# Side-chain replacements in a nanobody against a GIY-YIG nuclease family protein

The starting design is a 112-residue nanobody, modelled against a bacterial GIY-YIG nuclease family protein, or possibly one domain of it.

Target: MSSSTPARTRAEQKRQYREQPRQAGIYLIRNTVSGKLLLGSSMNLHGPLNRHRFMLSIGAHPNRALQDDWRRLGPDAFEFTVAEVVTPQDEEAGPHEDELWLLEQVWIERTSPFGERGYNLHPRIRDA

Starting design: EVQLVESGGGLVQAGGSLRLSCVASGIITDENLMAWYRQPPGNERDWVATIYLGGTYYADSVKGRFTVSRDNAKNTLYLQMNSLEPEDTATYYCWDFDREIWGQGTLVTVSS

Here is the predicted structure of the unmutated complex.
């Protein structure tokens, strides 16, 4: 009795991922042991998630606290998730960088991902 | 959109050197995590070298022989390959992690 959907190969999963629409939004990397968060934003959410995973896996992530916890706890202790996708005001134009920046500020205020709560070193500041 | 174009591949004898280039059609900065990968004939792509925020990182198999660098003014990533071995024979690809784009590849053949 087979499943209704066969599992995709590693190569097929990679191809499918690259062919999906690019999404702008907010992502989180959560240390599931401590609850600490790294919060970020991107016009292409999957890119930086892949970057963070790669840098952590080779031991060279520039966020020292995150890299130290990753080394100590192992990759299975961390969750990589999309927290929110930007809903553009103009569906034809897609998301704008200003919409992303505003959404990021909302998430920063909501989560305070600094100090004991997280790995973010500095709030991102833009000229307003 | 941004495209990556590799060049500099070719046939070289073992012990020789080659310099690969990857030219981006758009702006790259130190904040772009850029990498070289290679695909030996009949095998999967393997990571070779990475440059990010002024740091360089290498797979163990190429450490000490290969050097990755970039010239942001020219939107170009380089891979200097010295002391080449037949096992280095592969198609070499440039990769931009954040944009998730590959170049077309450039073939390096190292003869014994």
């Amino acid at each position: 009795m087979s499943s209704s959907t066969p599992a995709r190969t590693r190569a097929e999963q990679k191809r499918q991922y690259r062919e999906q629409p690019r999404q702008a939004g907010i992502y989180l990397i959560r240390n599931t042991v401590s609850g600490k968060l790294l919060l970020g934003s991107s016009m292409n959410l999957h890119g930086p998630l892949n970057r963070h995973r790669f840098m952590l896996s080779i031991g060279a992530h520039p966020n020292r606290a995150l890299q130290d916890d990753w080394r100590r706890l192992g990759p299975d202790a961390f969750e990589f998730t999309v927290a929110e996708v930007v809903t553009p005001q103009d569906e034809e134009a897609g998301p704008h960088e200003d919409e992303l920046w505003l959404l990021e500020q909302v998430w920063i205020e909501r989560t305070s991902p600094f100090g004991e709560r997280g790995y973010n070193l500095h709030p991102r500041i833009r000229d307003a | 959109e941004v495209q990556l174009v590799e060049s500099g591949g070719g046939l070289v004898q073992a012990g020789g050197s080659l310099r690969l280039s990857c030219v981006a059609s758009g702006i790259i900065t130190d904040e772009n995590l850029m990498a070289w990968y290679r695909q030996p004939p009949g095998n999967e792509r393997d990571w070779v070298a990475t440059i990010y925020l002024g740091g360089t990182y290498y797979a163990d198999s190429v450490k000490g022989r290969f050097t990755v660098s970039r010239d942001n003014a020219k939107n170009t990533l380089y891979l200097q390959m010295n002391s080449l071995e037949p096992e280095d024979t592969a198609t070499y690809y440039c990769w931009d992690f954040d944009r998730e784009i590959w170049g077309q590849g450039t073939l390096v053949t190292v003869s014994s």

Numbering runs sequentially along each chain, without an antibody scheme. All structures and binding effects here are computed, and none has been measured.

The nanobody lies against a target helix bearing Arg51, Phe54, Met55 and Ile58. Its CDR1 contributes Leu33, its framework Trp47, and its CDR2 Thr50, Tyr52, Leu53 and Tyr57, which extend the contact to the target's Ala60 and Pro62. In CDR3, Phe97 rests against the same helix and Asp98 forms a salt bridge with target Arg51.

Each candidate is compared with the parent sequence, the best design up to that point.

## Thr50 to Ile and Tyr57 to Glu

Is the candidate with Thr50 to Ile and Tyr57 to Glu predicted to bind worse than the parent sequence?

Result: Yes, far worse, with no reliable pose. In the parent, Thr50 touches target Phe54, and Tyr57 covers target Met55, Ile58 and Ala60. A charged glutamate may suit that nonpolar patch poorly, but the two replacements cannot be judged separately.

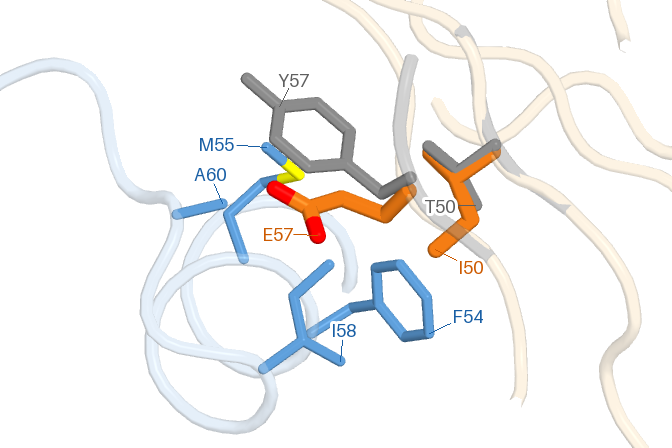
Thr50 to Ile and Tyr57 to Glu are overlaid on the parent's pose near target Phe54, Met55, Ile58 and Ala60, with old side chains gray, new ones orange and target residues blue. Here and below, any dashes link polar atoms that lie close in one sampled model; the description keeps to bonds found in a majority of the models.

## Asp98 to Gln

Is Asp98 to Gln better, worse or the same for predicted binding?

Result: Far worse, and the model finds no dependable placement. Asp98 pairs with target Arg51 and makes a backbone hydrogen bond to target Asn44. Glutamine is longer and neutral, so either fit or charge could be responsible.

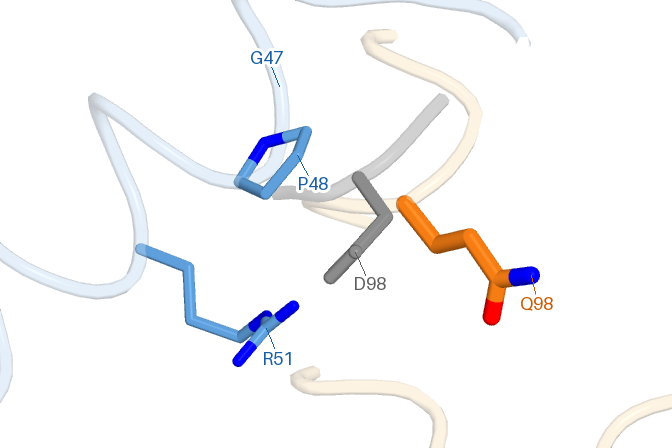
Asp98 to Gln is overlaid on the parent's pose near target Gly47, Pro48 and Arg51.

## Thr50 to Tyr

If we introduce Thr50 to Tyr, should we expect the binder to improve?

Result: Yes, improvement is expected, and this becomes the parent sequence. Threonine touches only target Phe54, whereas tyrosine reaches target Met55, Ile58 and Ala60 and hydrogen-bonds to the Ala60 backbone. The nanobody shifts, bringing its Trp47 onto target Ala60 and its Tyr57 onto target Pro62, while Trp47 and Tyr52 give up some other packing. A nonpolar ring with a polar tip seems well matched to this end of the helix.

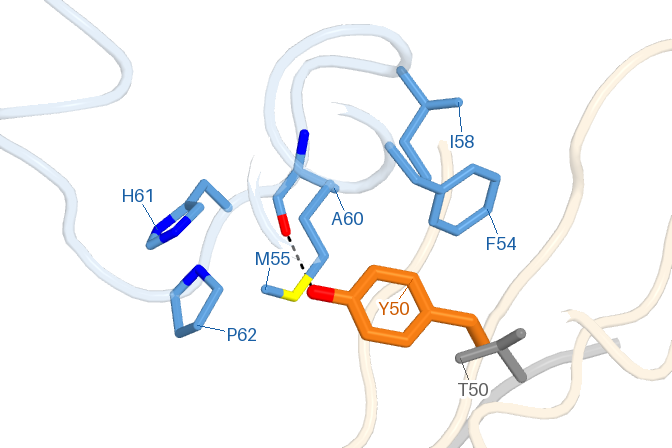
Thr50 to Tyr is shown with target Met55, Ile58 and Ala60.

## Tyr50 to Trp

Would Tyr50 to Trp hurt how this binder sticks to the target?

Result: Yes, it is predicted to hurt badly. Tryptophan keeps target Met55 and Ala60 but loses Ile58 and the backbone hydrogen bond. The pose moves, and the binder's Trp47 leaves target Ala60. The larger ring probably has the wrong shape for the space.

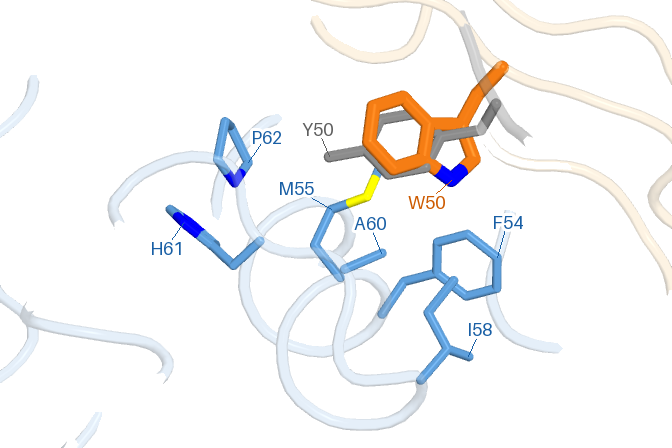
Tyr50 to Trp is shown with target Met55, Ile58 and Ala60.

## Tyr52 to Leu and Tyr57 to Arg

With Tyr52 to Leu and Tyr57 to Arg, is the modelled binding tighter or looser?

Result: Much looser, without a credible pose. Tyr52 lies against target Arg51 and hydrogen-bonds to it, while Tyr57 rests on target Pro62. Aromatic rings suit both partners, and either loss could matter.

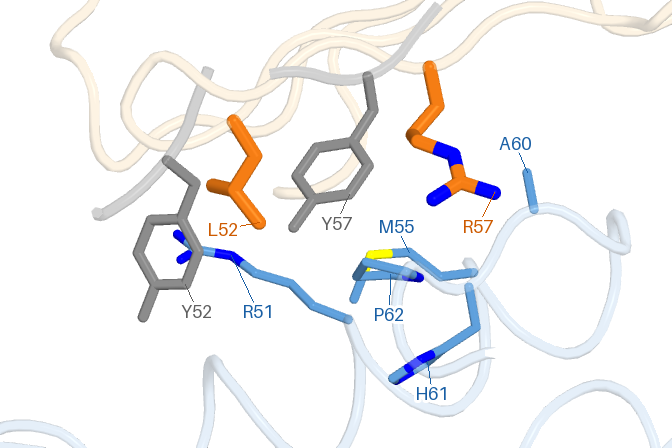
Tyr52 to Leu and Tyr57 to Arg are shown with target Arg51, Met55 and Pro62.

## Ile27 to Tyr

Does Ile27 to Tyr make a weaker or stronger predicted partner for the target?

Result: Apparently neither, so the parent stays. Ile27 in CDR1 has no consistent contact, whereas tyrosine lies along another target helix, at Arg10, Gln13, Lys14 and Tyr17. As the pose adjusts, framework Ser25, Asn72 and Asn75 gain hydrogen bonds to that helix. Why the wider interface brings no clear gain is unexplained.

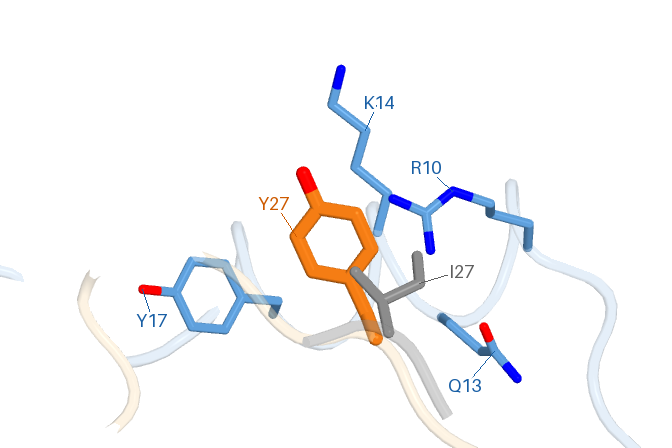
Ile27 to Tyr is shown with target Arg10, Gln13, Lys14 and Tyr17, the old binder overlaid on the new pose.

## Leu33 to Val

Is the Leu33 to Val candidate predicted to bind worse than the parent sequence?

Result: No, it is about equivalent and is not kept. Leu33 touches target Arg51, Phe54 and Met55, and the shorter valine misses Phe54. In a shifted pose, the binder's Trp47 picks up target Phe54 while its Tyr52 loses the hydrogen bond to target Arg51. These and other exchanges may cancel out.

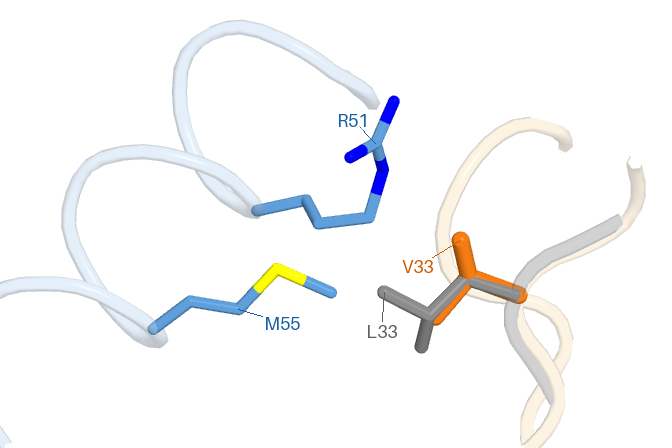
Leu33 to Val is shown with target Arg51 and Met55, the old binder overlaid on the new pose.

## Phe97 to Gln

Is Phe97 to Gln better, worse or the same for predicted binding?

Result: Better, and it joins Tyr50 in the parent sequence. Phe97 in CDR3 touches target Asn50, Arg51 and Phe54, while glutamine touches only Arg51, in a shifted pose. The contacts alone do not explain the gain. Perhaps a slimmer, polar side chain sits more easily beside the arginine.

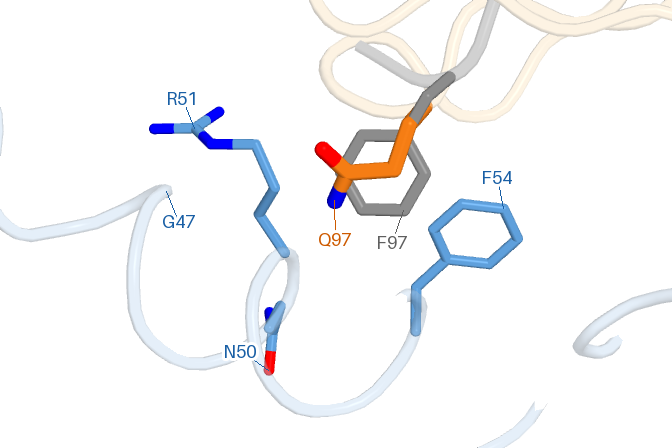
Phe97 to Gln is shown with target Asn50, Arg51 and Phe54.

## Ile27 to Tyr and Asn32 to Ile

If we introduce Ile27 to Tyr and Asn32 to Ile, should we expect the binder to improve?

Result: Yes, improvement is expected, and both are carried forward. Neither original CDR1 residue holds a lasting contact. Now Tyr27 lies along target Arg10, Gln13, Lys14 and Tyr17, and Ile32 offers a nonpolar surface to the Tyr17 ring. The pose shifts, and the binder's Ser25, Ile28 and Asn72 gain backbone hydrogen bonds to this helix, although Asp98 loses its salt bridge with target Arg51. Tyr27 alone makes little difference in the earlier parent, but that parent lacks Gln97, so the credit stays with the pair.

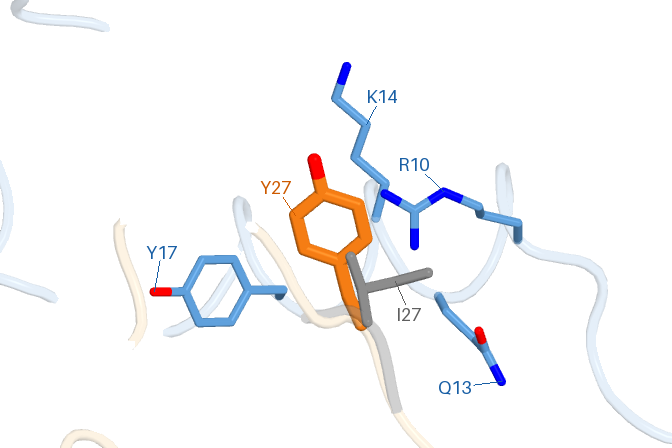
Ile27 to Tyr is shown with target Arg10, Gln13, Lys14 and Tyr17, the old binder overlaid on the new pose.

## Ile32 to Asn and Tyr50 to Thr

Would Ile32 to Asn and Tyr50 to Thr hurt how this binder sticks to the target?

Result: Yes, they are predicted to hurt severely, leaving no trustworthy pose. In the parent, Ile32 touches target Tyr17, and Tyr50 now spans target Phe54, Met55, Ile58 and Ala60. Reverting both probably weakens two separate parts of the interface at once.

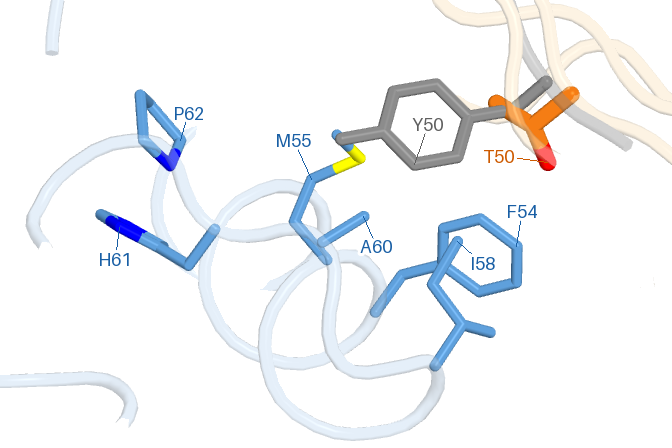
Tyr50 to Thr is shown with target Phe54, Met55, Ile58 and Ala60.

## Asp98 to Thr and Arg99 to Gln

With Asp98 to Thr and Arg99 to Gln, is the modelled binding tighter or looser?

Result: Much looser. Position 98 only grazes the target before and after. Arg99 rests on target Tyr17, but glutamine finds no stable partner, and the binder's Ile32 also loses Tyr17. Uncovering that ring is a plausible cause, though Asp98 may matter too, perhaps by shaping CDR3.

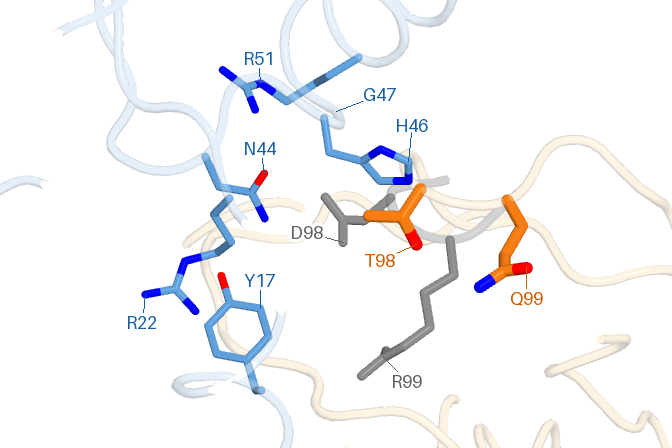
Asp98 to Thr and Arg99 to Gln are shown with target Tyr17, Asn44, His46 and Arg51.

## Leu33 to Tyr

Does Leu33 to Tyr make a weaker or stronger predicted partner for the target?

Result: Far weaker, it appears, and no convincing pose emerges. Leucine nestles among target Arg51, Phe54 and Met55. Since the smaller valine is tolerated in an earlier parent, tyrosine is probably too bulky here.

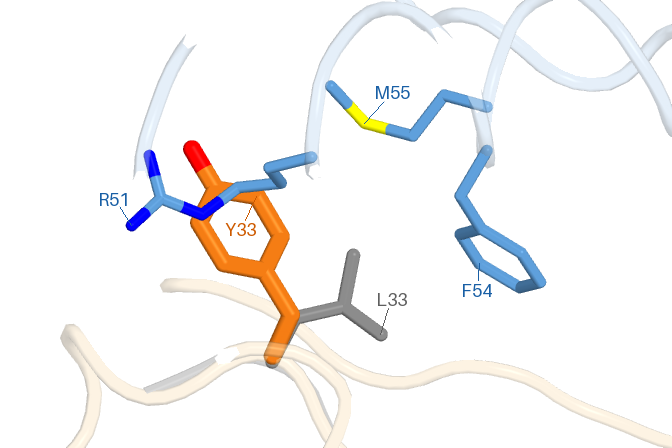
Leu33 to Tyr is overlaid on the parent's pose near target Arg51, Phe54 and Met55.

## Tyr50 to Trp in the current parent

Is the Tyr50 to Trp candidate predicted to bind worse than the present parent sequence?

Result: Yes, it is worse. This time tryptophan keeps the hydrogen bond to the target's Ala60 backbone and adds target Pro62, but again misses Ile58. The bond alone is evidently not enough, and the ring's shape probably matters too.

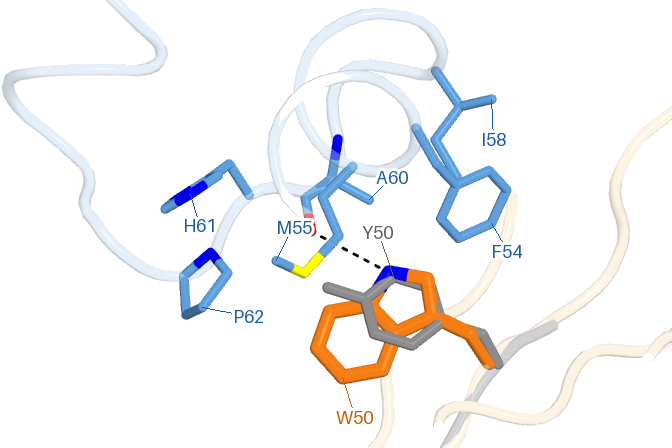
Tyr50 to Trp is shown with target Phe54, Ile58, Ala60 and Pro62.

## Tyr50 to Thr

Is Tyr50 to Thr alone better, worse or the same for predicted binding?

Result: Worse. Threonine retains only target Phe54, and the binder's Tyr57 moves from target Pro62 to Met55 and Ala60, apparently without making up the loss. The decline is milder than when Ile32 is also reverted, which suggests that Ile32 contributes in its own right.

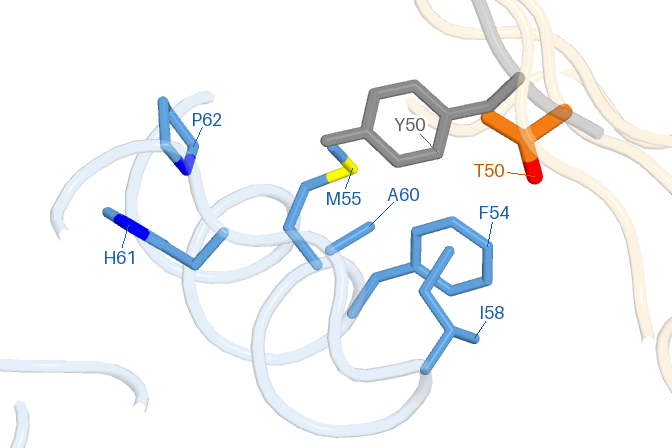
Tyr50 to Thr is shown with target Phe54, Met55, Ala60 and Pro62.

## Glu31 to Ile

If we introduce Glu31 to Ile, should we expect the binder to improve?

Result: No, expect a steep decline. Either side chain merely brushes target Arg51, yet the binder's Tyr27, Ile28 and Asn72 all lose contacts with target Arg10. The effect seems indirect, possibly through the shape of CDR1 or the loss of a negative charge facing an arginine-rich surface.

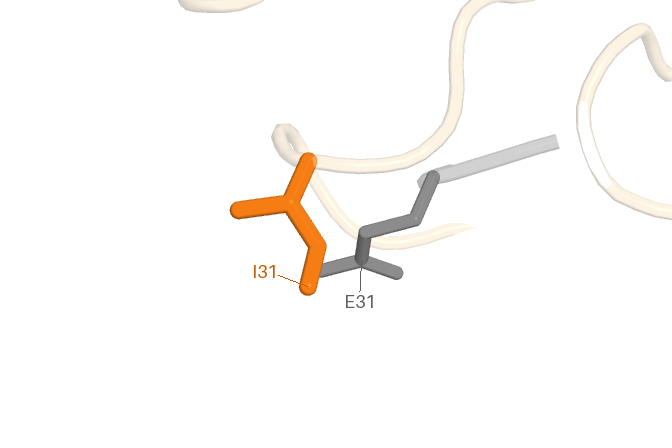
Glu31 to Ile is shown with no target residue near enough to draw.

## Tyr50 to Leu

Would Tyr50 to Leu hurt how this binder sticks to the target?

Result: Yes, it is predicted to hurt greatly. Leucine keeps target Phe54, Met55 and Ile58, but neither reaches Ala60 nor has a polar tip to bond with its backbone. The binder's Trp47 also loses target Ala60. Nonpolar packing alone seems insufficient, though the contacts do not explain why the drop exceeds threonine's.

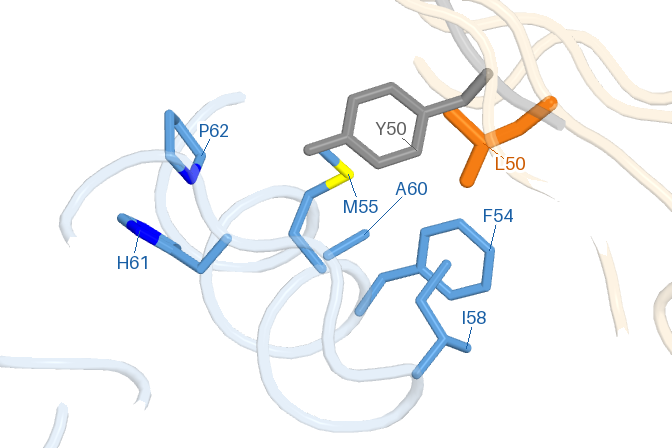
Tyr50 to Leu is shown with target Phe54, Met55, Ile58 and Ala60.

## Gly26 to Glu and Tyr50 to Val

With Gly26 to Glu and Tyr50 to Val, is the modelled binding tighter or looser?

Result: Much looser. Gly26 in CDR1 only skims target Gln13, whereas glutamate forms a salt bridge with target Arg8. Valine keeps target Phe54 and Ile58 but gives up Met55 and Ala60, and framework Tyr37 and Trp47 lose target Phe54. The other results at position 50 make valine a suspect, but neither replacement is tested alone.

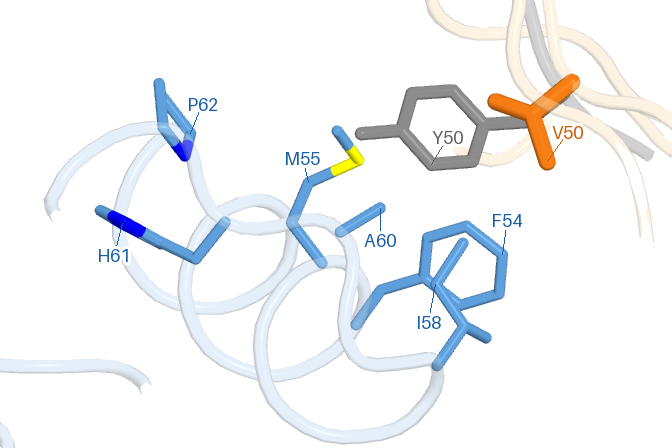
Tyr50 to Val is shown with target Phe54, Met55, Ile58 and Ala60.

## Leu33 to Ile and Tyr52 to Phe

Do Leu33 to Ile and Tyr52 to Phe make a weaker or stronger predicted partner for the target?

Result: Weaker, it appears. Isoleucine keeps leucine's partners, and phenylalanine still lies against target Arg51 but lacks the hydroxyl to bond with it. The binder's Tyr50 also stops packing against target Ala60. Either the missing hydroxyl or isoleucine's different branching could be the cause.

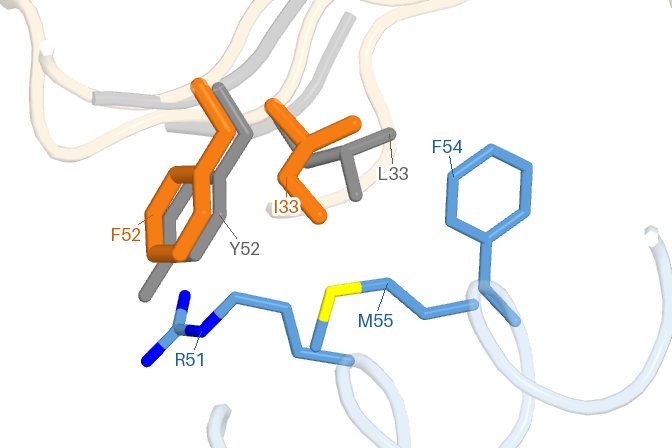
Leu33 to Ile and Tyr52 to Phe are shown with target Arg51, Phe54 and Met55.

## Tyr52 to Glu

Is the Tyr52 to Glu candidate predicted to bind worse than the parent sequence?

Result: Yes, far worse, with no reliable pose. Glutamate could in principle pair with target Arg51, but tyrosine gives that arginine both a hydrogen bond and a flat surface. Opposite charge seems a poor substitute for the ring.

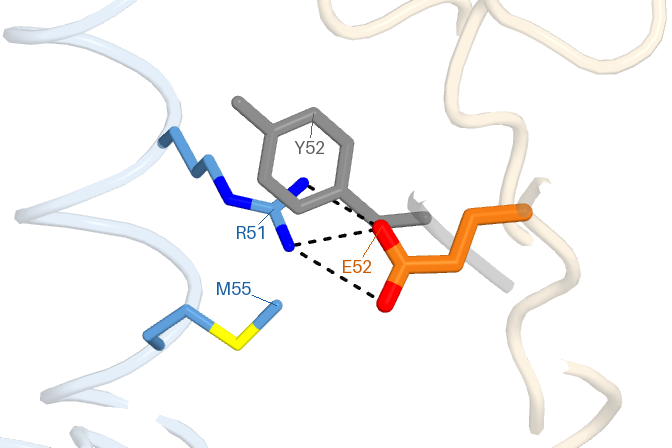
Tyr52 to Glu is shown with target Arg51 and Met55.

## The best design and what the target favors

The best design carries Ile27 to Tyr, Asn32 to Ile, Thr50 to Tyr and Phe97 to Gln. It is predicted to bind far better than the start, with a confidently modelled interface.

Final design: EVQLVESGGGLVQAGGSLRLSCVASGYITDEILMAWYRQPPGNERDWVAYIYLGGTYYADSVKGRFTVSRDNAKNTLYLQMNSLEPEDTATYYCWDQDREIWGQGTLVTVSS

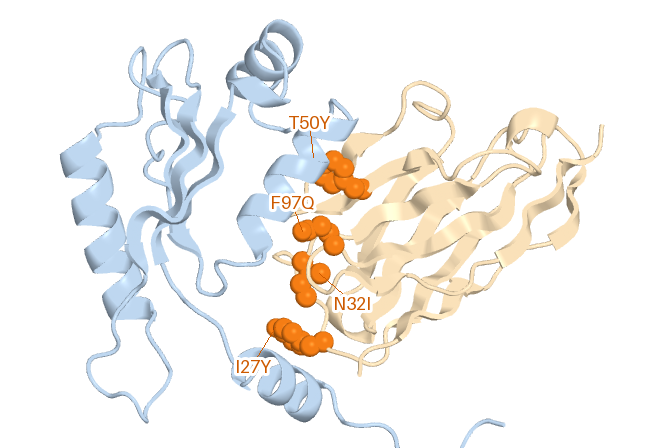
The final complex shows the target in pale blue, the binder in pale orange and the side chains that differ from the start as orange spheres.

The predictions favor a binder that covers two target helices. On the first, the nonpolar patch around Phe54, Met55 and Ile58 is best served by tyrosine at binder position 50, the only residue tried there that both reaches Ile58 and bonds to the Ala60 backbone. Binder Tyr37, Trp47 and Trp95 surround target Phe54, and Tyr57 covers the nearby target Pro62. Beside target Arg51, the predictions favor a modest aliphatic side chain at binder position 33, tyrosine at 52, and glutamine over phenylalanine at 97.

On the second helix, from target Arg10 to Tyr17, they favor binder Tyr27 together with nonpolar Ile32, supported by Arg99 and framework hydrogen bonds.

They disfavor smaller or larger substitutes for binder Tyr50, a bulky ring at 33 and glutamate at 52. Binder Glu31 and Asp98 are best left alone despite their slight contact, since every candidate that replaces either is predicted to bind far worse.